Designing a nanobody against a DUF4810 domain-containing protein

The target is a DUF4810 domain-containing protein from Aliiglaciecola litoralis: MYYWGNYSSTLYHYKKNLTDEKLAEHKKSLLEIITKSNELELNTPPGVYAELGYIYYNAGDFIKAEEYISLEAKTYPESQYFMNQILLKINENK

The starting nanobody, numbered sequentially along its chain, is: QVQLVETGGGLVQPGGSLRLSCTASGFTSDPPYVTWYRQAPGKQRELVAVIFLFNDSTNYTDSVRGRFTISRDNTKNMVYLQMNSLKPEDTAVYYCNVGSSNSWGQGTQVTVSS

Predicted structure:
Amino acid sequence: MYYWGNYSSTLYHYKKNLTDEKLAEHKKSLLEIITKSNELELNTPPGVYAELGYIYYNAGDFIKAEEYISLEAKTYPESQYFMNQILLKINENK
Amino acid sequence: QVQLVETGGGLVQPGGSLRLSCTASGFTSDPPYVTWYRQAPGKQRELVAVIFLFNDSTNYTDSVRGRFTISRDNTKNMVYLQMNSLKPEDTAVYYCNVGSSNSWGQGTQVTVSS
Repeated sequence: MYYWGNYSSTLYHYKKNLTDEKLAEHKKSLLEIITKSNELELNTPPGVYAELGYIYYNAGDFIKAEEYISLEAKTYPESQYFMNQILLKINENK
Repeated sequence: QVQLVETGGGLVQPGGSLRLSCTASGFTSDPPYVTWYRQAPGKQRELVAVIFLFNDSTNYTDSVRGRFTISRDNTKNMVYLQMNSLKPEDTAVYYCNVGSSNSWGQGTQVTVSS
């Protein structure tokens, strides 16, 4: 069971316009999902950490990008192969 | 919870092609990424390919890289796996999922045989 909050709505609006404002709204939605999942004693849904990793990577915050990609791999071990490929890319740009 | 439904499997000759489809069923949610897995009889389920819906980034396991292409149709909310140059070793039931080990669909059978 996962808490998805406003994920679908903010993703839709970002993908439709691709603006900094819509990206900030989507990022806020992802962070709220993490907070609410912790409060509900649920795992953060699969992919939420990975998306935050990509958002921070594109913003040049490689420390936070690595942190979130590692959390995805830890939370969802079946994703580890693909998350490790992303980590290699992040480390190449440090 | 999201249920993903796989279609498009079938019987093909070696060197042939198939296109698998993955769609949401029931409660529709856009999962952050979609992964294709496959499971041959008597073997563990293995990773094949992933697409991240946020930025359309993709990745593949080494055994299918260059032969398989994962893609998304944003207008139809569908994820595809285009499988070219199929080999008998690709014979398996193919599943799409979002990394949850507890929420597997029926899968779609792919058989590569002469």

All structures and outcomes here come from computational predictions of the interface, not from measurements.

Step 1. What does F52→M in the binder's CDR2 do?

Prediction: Binding is reduced, so the starting design remains the parent, the best design so far. F52 rests against target A50, Y54, M83 and I86, whereas the methionine variant cannot be placed reliably. A flexible chain probably fills this largely nonpolar patch less well than a rigid phenyl ring.

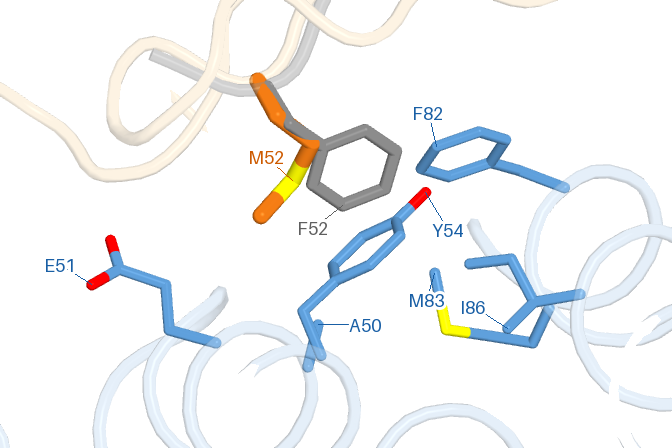
F52→M beside target A50, Y54, M83 and I86, with the old side chain gray, the new one orange and target residues blue. Here and below, any dashes link polar atoms that lie close in one sampled model; only those that persist from model to model count as bonds in the text.

Step 2. How does S29→L in CDR1 fare?

Prediction: Binding is essentially unchanged, and the parent stays. Serine only grazes target W4 and S8, and leucine finds no lasting contact. Elsewhere, binder F54 trades target Y54 for L11, and binder D62 gains a hydrogen bond to target Y81, with no net benefit.

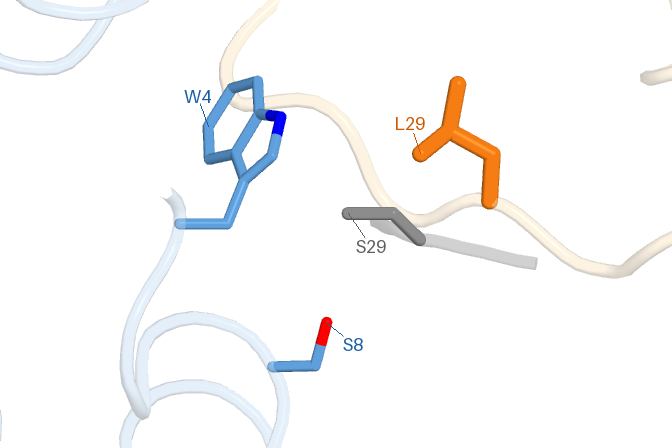
S29→L with target W4 and S8.

Step 3. What follows from L53→D in CDR2?

Prediction: Affinity decreases sharply, and the replacement is dropped. L53 hydrogen-bonds to target K15 through its backbone; with aspartate, the complex has no dependable model. Aspartate could make the same bond, so the charged side chain may be poorly accommodated or may disturb the loop.

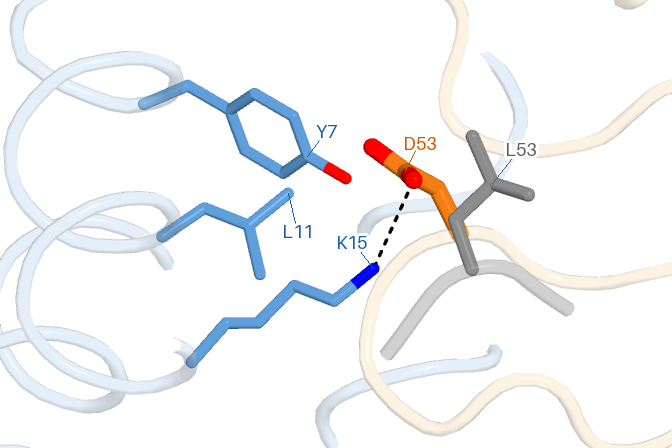
L53→D with target Y7, L11 and K15.

Step 4. Does S100→T in CDR3 make a difference?

Prediction: Affinity stays about level, so serine remains. S100 brushes target Y2 and E78, while threonine makes a backbone hydrogen bond to E78. An added bond need not bring an overall gain.

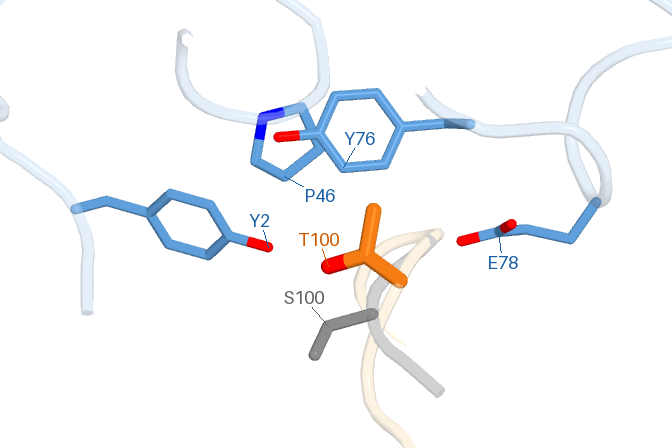
S100→T with target Y2, P46, Y76 and E78.

Step 5. What is the effect of S29→V in CDR1?

Prediction: Binding is improved, and this design becomes the parent. Valine settles against target W4, which serine hardly reached. Since leucine did not help, shape seems to matter as well as hydrophobicity: a short, branched side chain may meet the indole ring more easily.

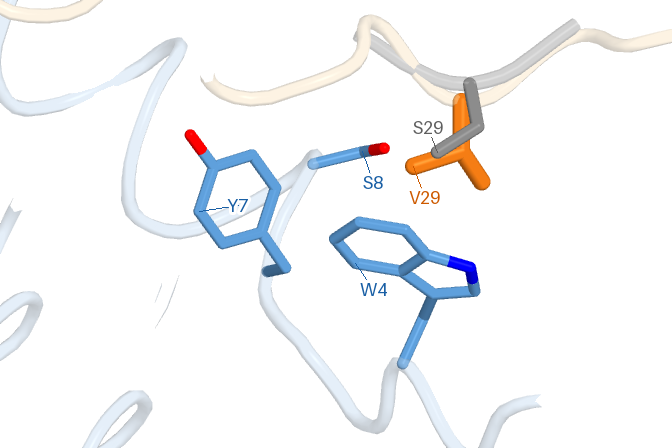
S29→V with target W4, Y7 and S8.

Step 6. What happens with Y33→F in CDR1?

Prediction: The variant is expected to be a much weaker binder and is set aside. Y33 lies against target G47 and E72 and hydrogen-bonds to E72. Phenylalanine leaves the binding position uncertain. Only the hydroxyl is removed, which suggests that this spot favors a ring with a polar tip.

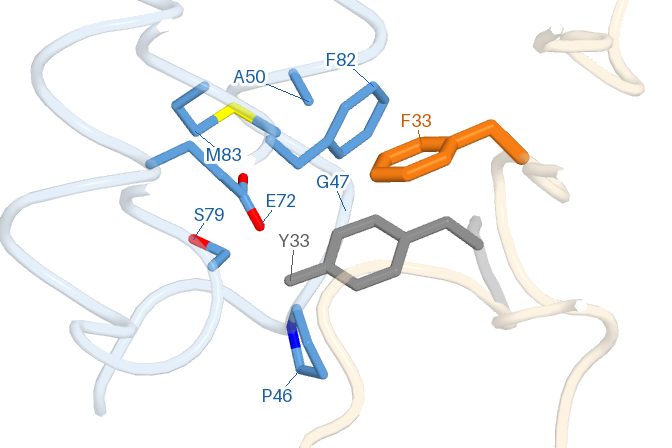
Y33→F with target P46, G47 and E72.

Step 7. How does N59→M in CDR2 compare with the parent?

Prediction: Binding is much the same, and asparagine stays. N59 touches target F82 and Q85; methionine keeps Q85 but exchanges F82 for I86 and K89. Binder F52 meanwhile loses target I86, so the gains and losses may cancel.

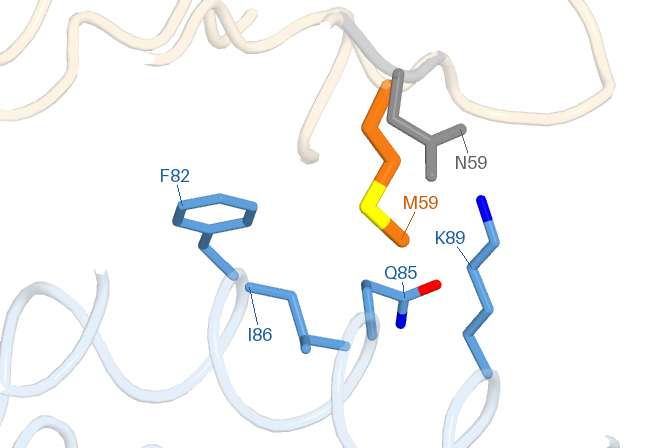
N59→M with target F82, Q85, I86 and K89, the old binder laid onto the new pose.

Step 8. What does P32→W in CDR1 do?

Prediction: Binding is greatly reduced, and proline is retained. P32 nestles among target W4, Y7, P46 and G47, but the tryptophan variant has no trustworthy placement. The indole is probably too large for this recess, and the loop also loses proline's backbone constraint.

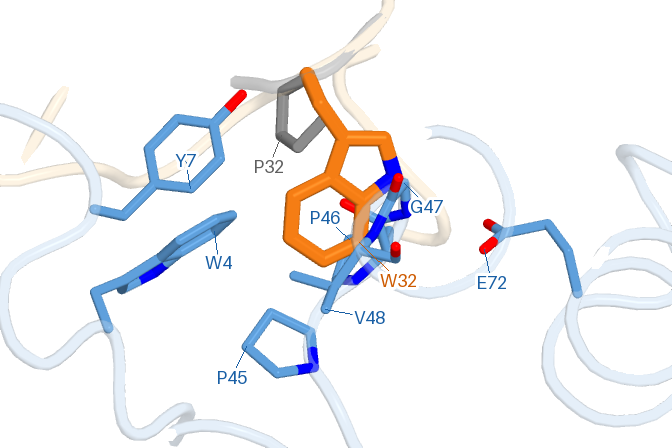
P32→W with target W4, Y7, P46 and G47, the variant laid onto the parent's pose.

Step 9. What comes of F54→S in the binder's CDR2?

Prediction: Affinity falls steeply, so the parent stands. The phenyl ring contacts target Y14, L23, H26, E51 and I55, while its backbone hydrogen-bonds to K15. No convincing complex emerges with serine, which probably leaves this pocket between helices unfilled.

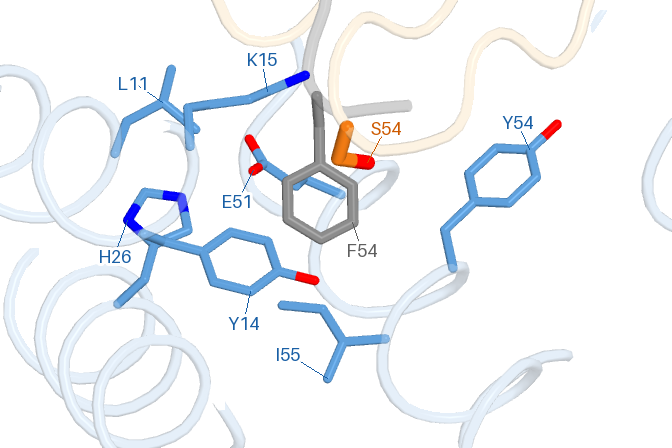
F54→S with target Y14, K15, H26, E51 and I55.

Step 10. How does F52→Y in CDR2 fare?

Prediction: A far weaker binder is expected, and F52 stays. In this parent, its ring meets target Y54, M83 and I86; with tyrosine, the pose is unresolved. The hydroxyl may crowd the site or be buried without a partner. Together with methionine, this points to a close fit for phenylalanine.

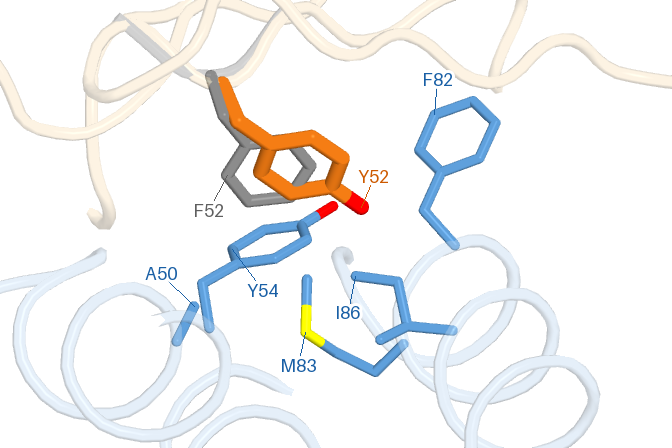
F52→Y with target A50, Y54, M83 and I86, the variant laid onto the parent's pose.

Step 11. What is the result of L53→I in CDR2?

Prediction: Affinity increases, and I53 joins V29 in the new parent. Both isomers make the backbone hydrogen bond to target K15. Binder Y33 gains contact with target P46, and binder D62 gains a backbone hydrogen bond to target Y81. However, Y33 loses its bond to target E72, binder F52 loses target I86, and binder F54 loses target L23.

These mixed shifts do not clearly explain the gain, though branching near the backbone may favor a useful loop shape. They also suggest that the E72 bond is not the whole reason tyrosine suits position 33.

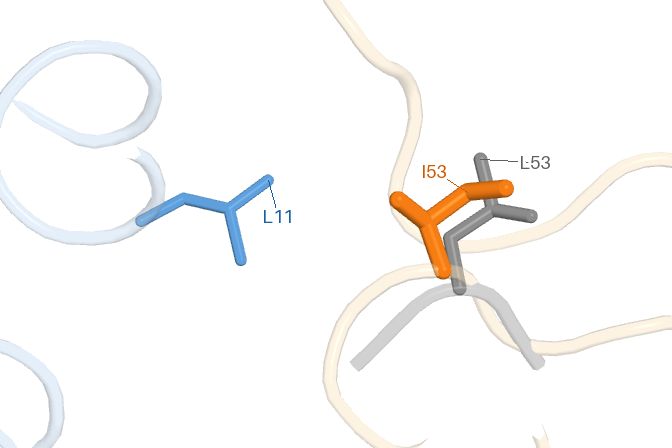
L53→I with target L11.

Step 12. What does F54→Y in the binder's CDR2 do?

Prediction: Binding is strongly reduced, and the replacement is discarded. Tyrosine keeps phenylalanine's contacts with target Y14, E51, Y54 and I55, preserves the backbone bond to K15, and adds L23. Binder Y33 regains its bond to target E72 but loses P46. The contacts do not account for so large a drop; burying a hydroxyl in the pocket is one possible cost.

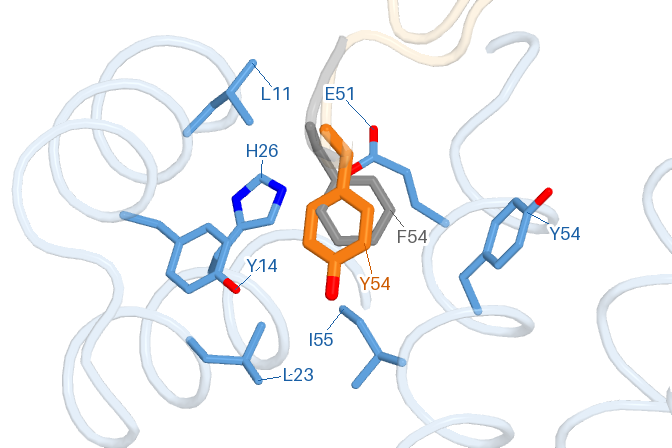
F54→Y with target Y14, L23, E51, Y54 and I55.

Step 13. What happens with P31→Q in CDR1?

Prediction: This is expected to be a much stronger binder, and it becomes the parent, carrying V29, Q31 and I53. Proline only skims target Y7, whereas glutamine lies against W4. Binder P32 also picks up target E51, and binder S100 picks up target P46. A longer side chain and a freer backbone may let CDR1 seat more closely.

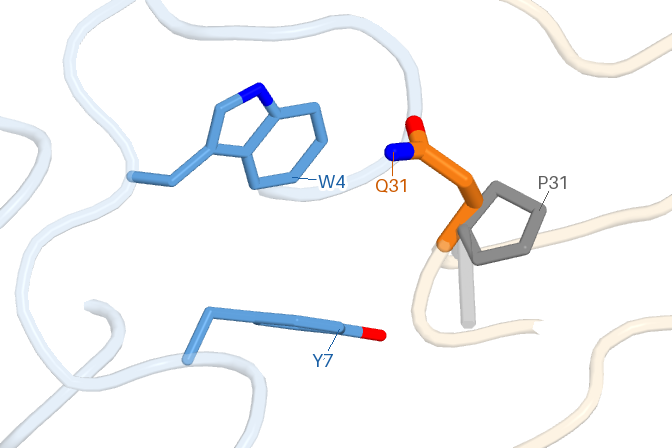
P31→Q with target W4 and Y7.

Step 14. How does D30→N in CDR1 fare?

Prediction: Affinity decreases markedly, so aspartate stays. D30 both hydrogen-bonds to target S8 and fits closely against it; asparagine keeps only the bond. Binder S100 shifts from target Y2 to Y76. These modest changes explain little, but the charged carboxylate may be a better hydrogen-bond acceptor than the neutral amide.

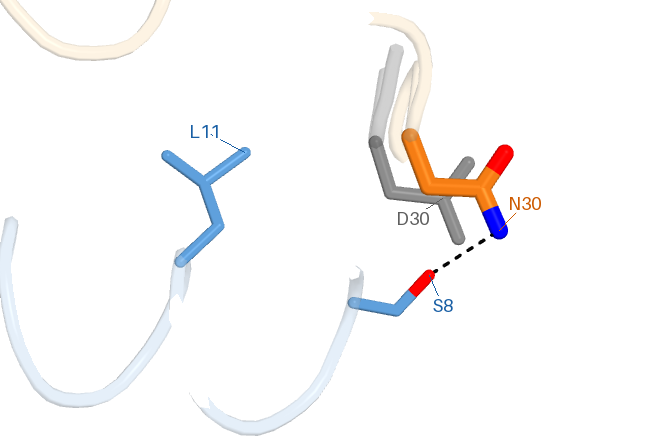
D30→N with target S8 and L11.

Step 15. Does V50→L in CDR2 change anything?

Prediction: Binding is effectively unchanged, and valine is kept. Either side chain leans on target F82. Binder T61 gains contact with F82 too, while binder Y33 loses target P46 and binder N59 loses target Q85. The site appears to tolerate a slightly larger aliphatic group without rewarding it.

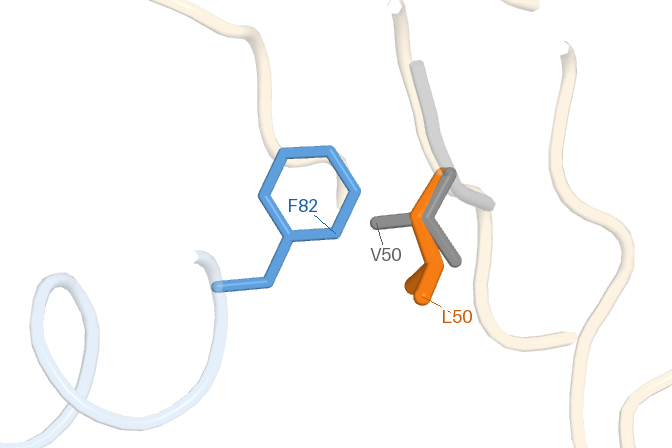
V50→L with target F82.

Step 16. What follows from I53→Y in CDR2?

Prediction: Binding is greatly reduced, leaving the parent in place. Tyrosine preserves the backbone bond to target K15 and adds contact with L11 and K15. Binder F54 gains target L11, L23 and H26 but loses Y54, and binder P32 loses target E51. Binder R72 is no longer close to the like charge of target K15.

Much of this looks favorable, so the contacts do not explain the loss. Given the aspartate and isoleucine results, the position seems to prefer a compact, nonpolar side chain.

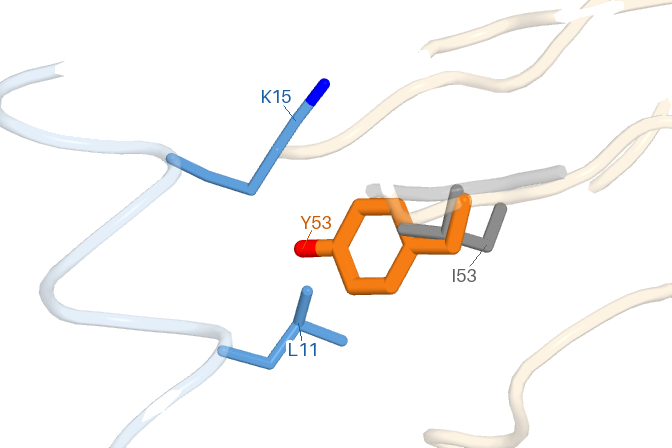
I53→Y with target L11 and K15.

Step 17. What is the effect of D30→F in CDR1?

Prediction: The variant is expected to bind far more weakly and is not kept. Phenylalanine gives up the hydrogen bond to target S8 and only brushes W4, Y7 and S8. Like asparagine, it lacks the carboxylate that seems to suit this spot.

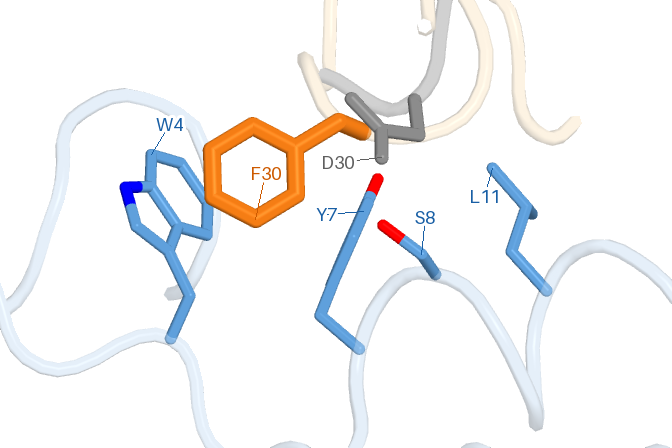
D30→F with target W4, Y7, S8 and L11.

The best design overall comes from step 13 and combines S29→V, L53→I and P31→Q. Its interface is modelled with confidence, and its predicted binding is greatly improved over the start.

Its sequence is: QVQLVETGGGLVQPGGSLRLSCTASGFTVDQPYVTWYRQAPGKQRELVAVIFIFNDSTNYTDSVRGRFTISRDNTKNMVYLQMNSLKPEDTAVYYCNVGSSNSWGQGTQVTVSS

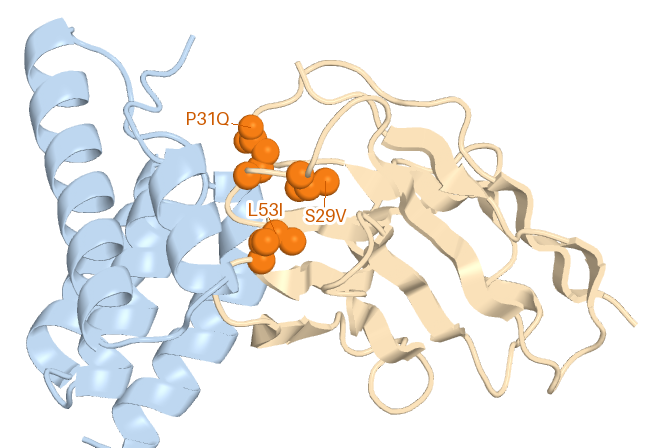
The whole final complex, with the target pale blue, the binder pale orange and the side chains that differ from the start as orange spheres.

For this target, the predictions favor an interface carried mainly by CDR1 and CDR2. In CDR1, they favor a short, branched valine at 29 and glutamine at 31 near target W4, with aspartate at 30 bonding to target S8. Position 32 suits a compact proline against target W4, Y7, G47 and E51, and position 33 suits tyrosine, hydroxyl included, beside target P46 and G47.

In CDR2, they favor phenylalanine at 52 against target A50, Y54 and M83, and again at 54 among target Y14, E51, Y54 and I55. Isoleucine fits best between them. Target K15 is held by the backbones of binder 53 and 54 and by a salt bridge from binder D56, whose side chain is never varied here. Binder positions 50, 59 and 100 tolerate the replacements tried, without benefit.

The predictions argue against adding a hydroxyl to either phenylalanine, replacing those rings with methionine at 52 or serine at 54, putting a bulky ring at 32 or 53, charging 53, or removing the carboxylate at 30. Shape and well-placed polar groups appear to matter more than simply adding contacts.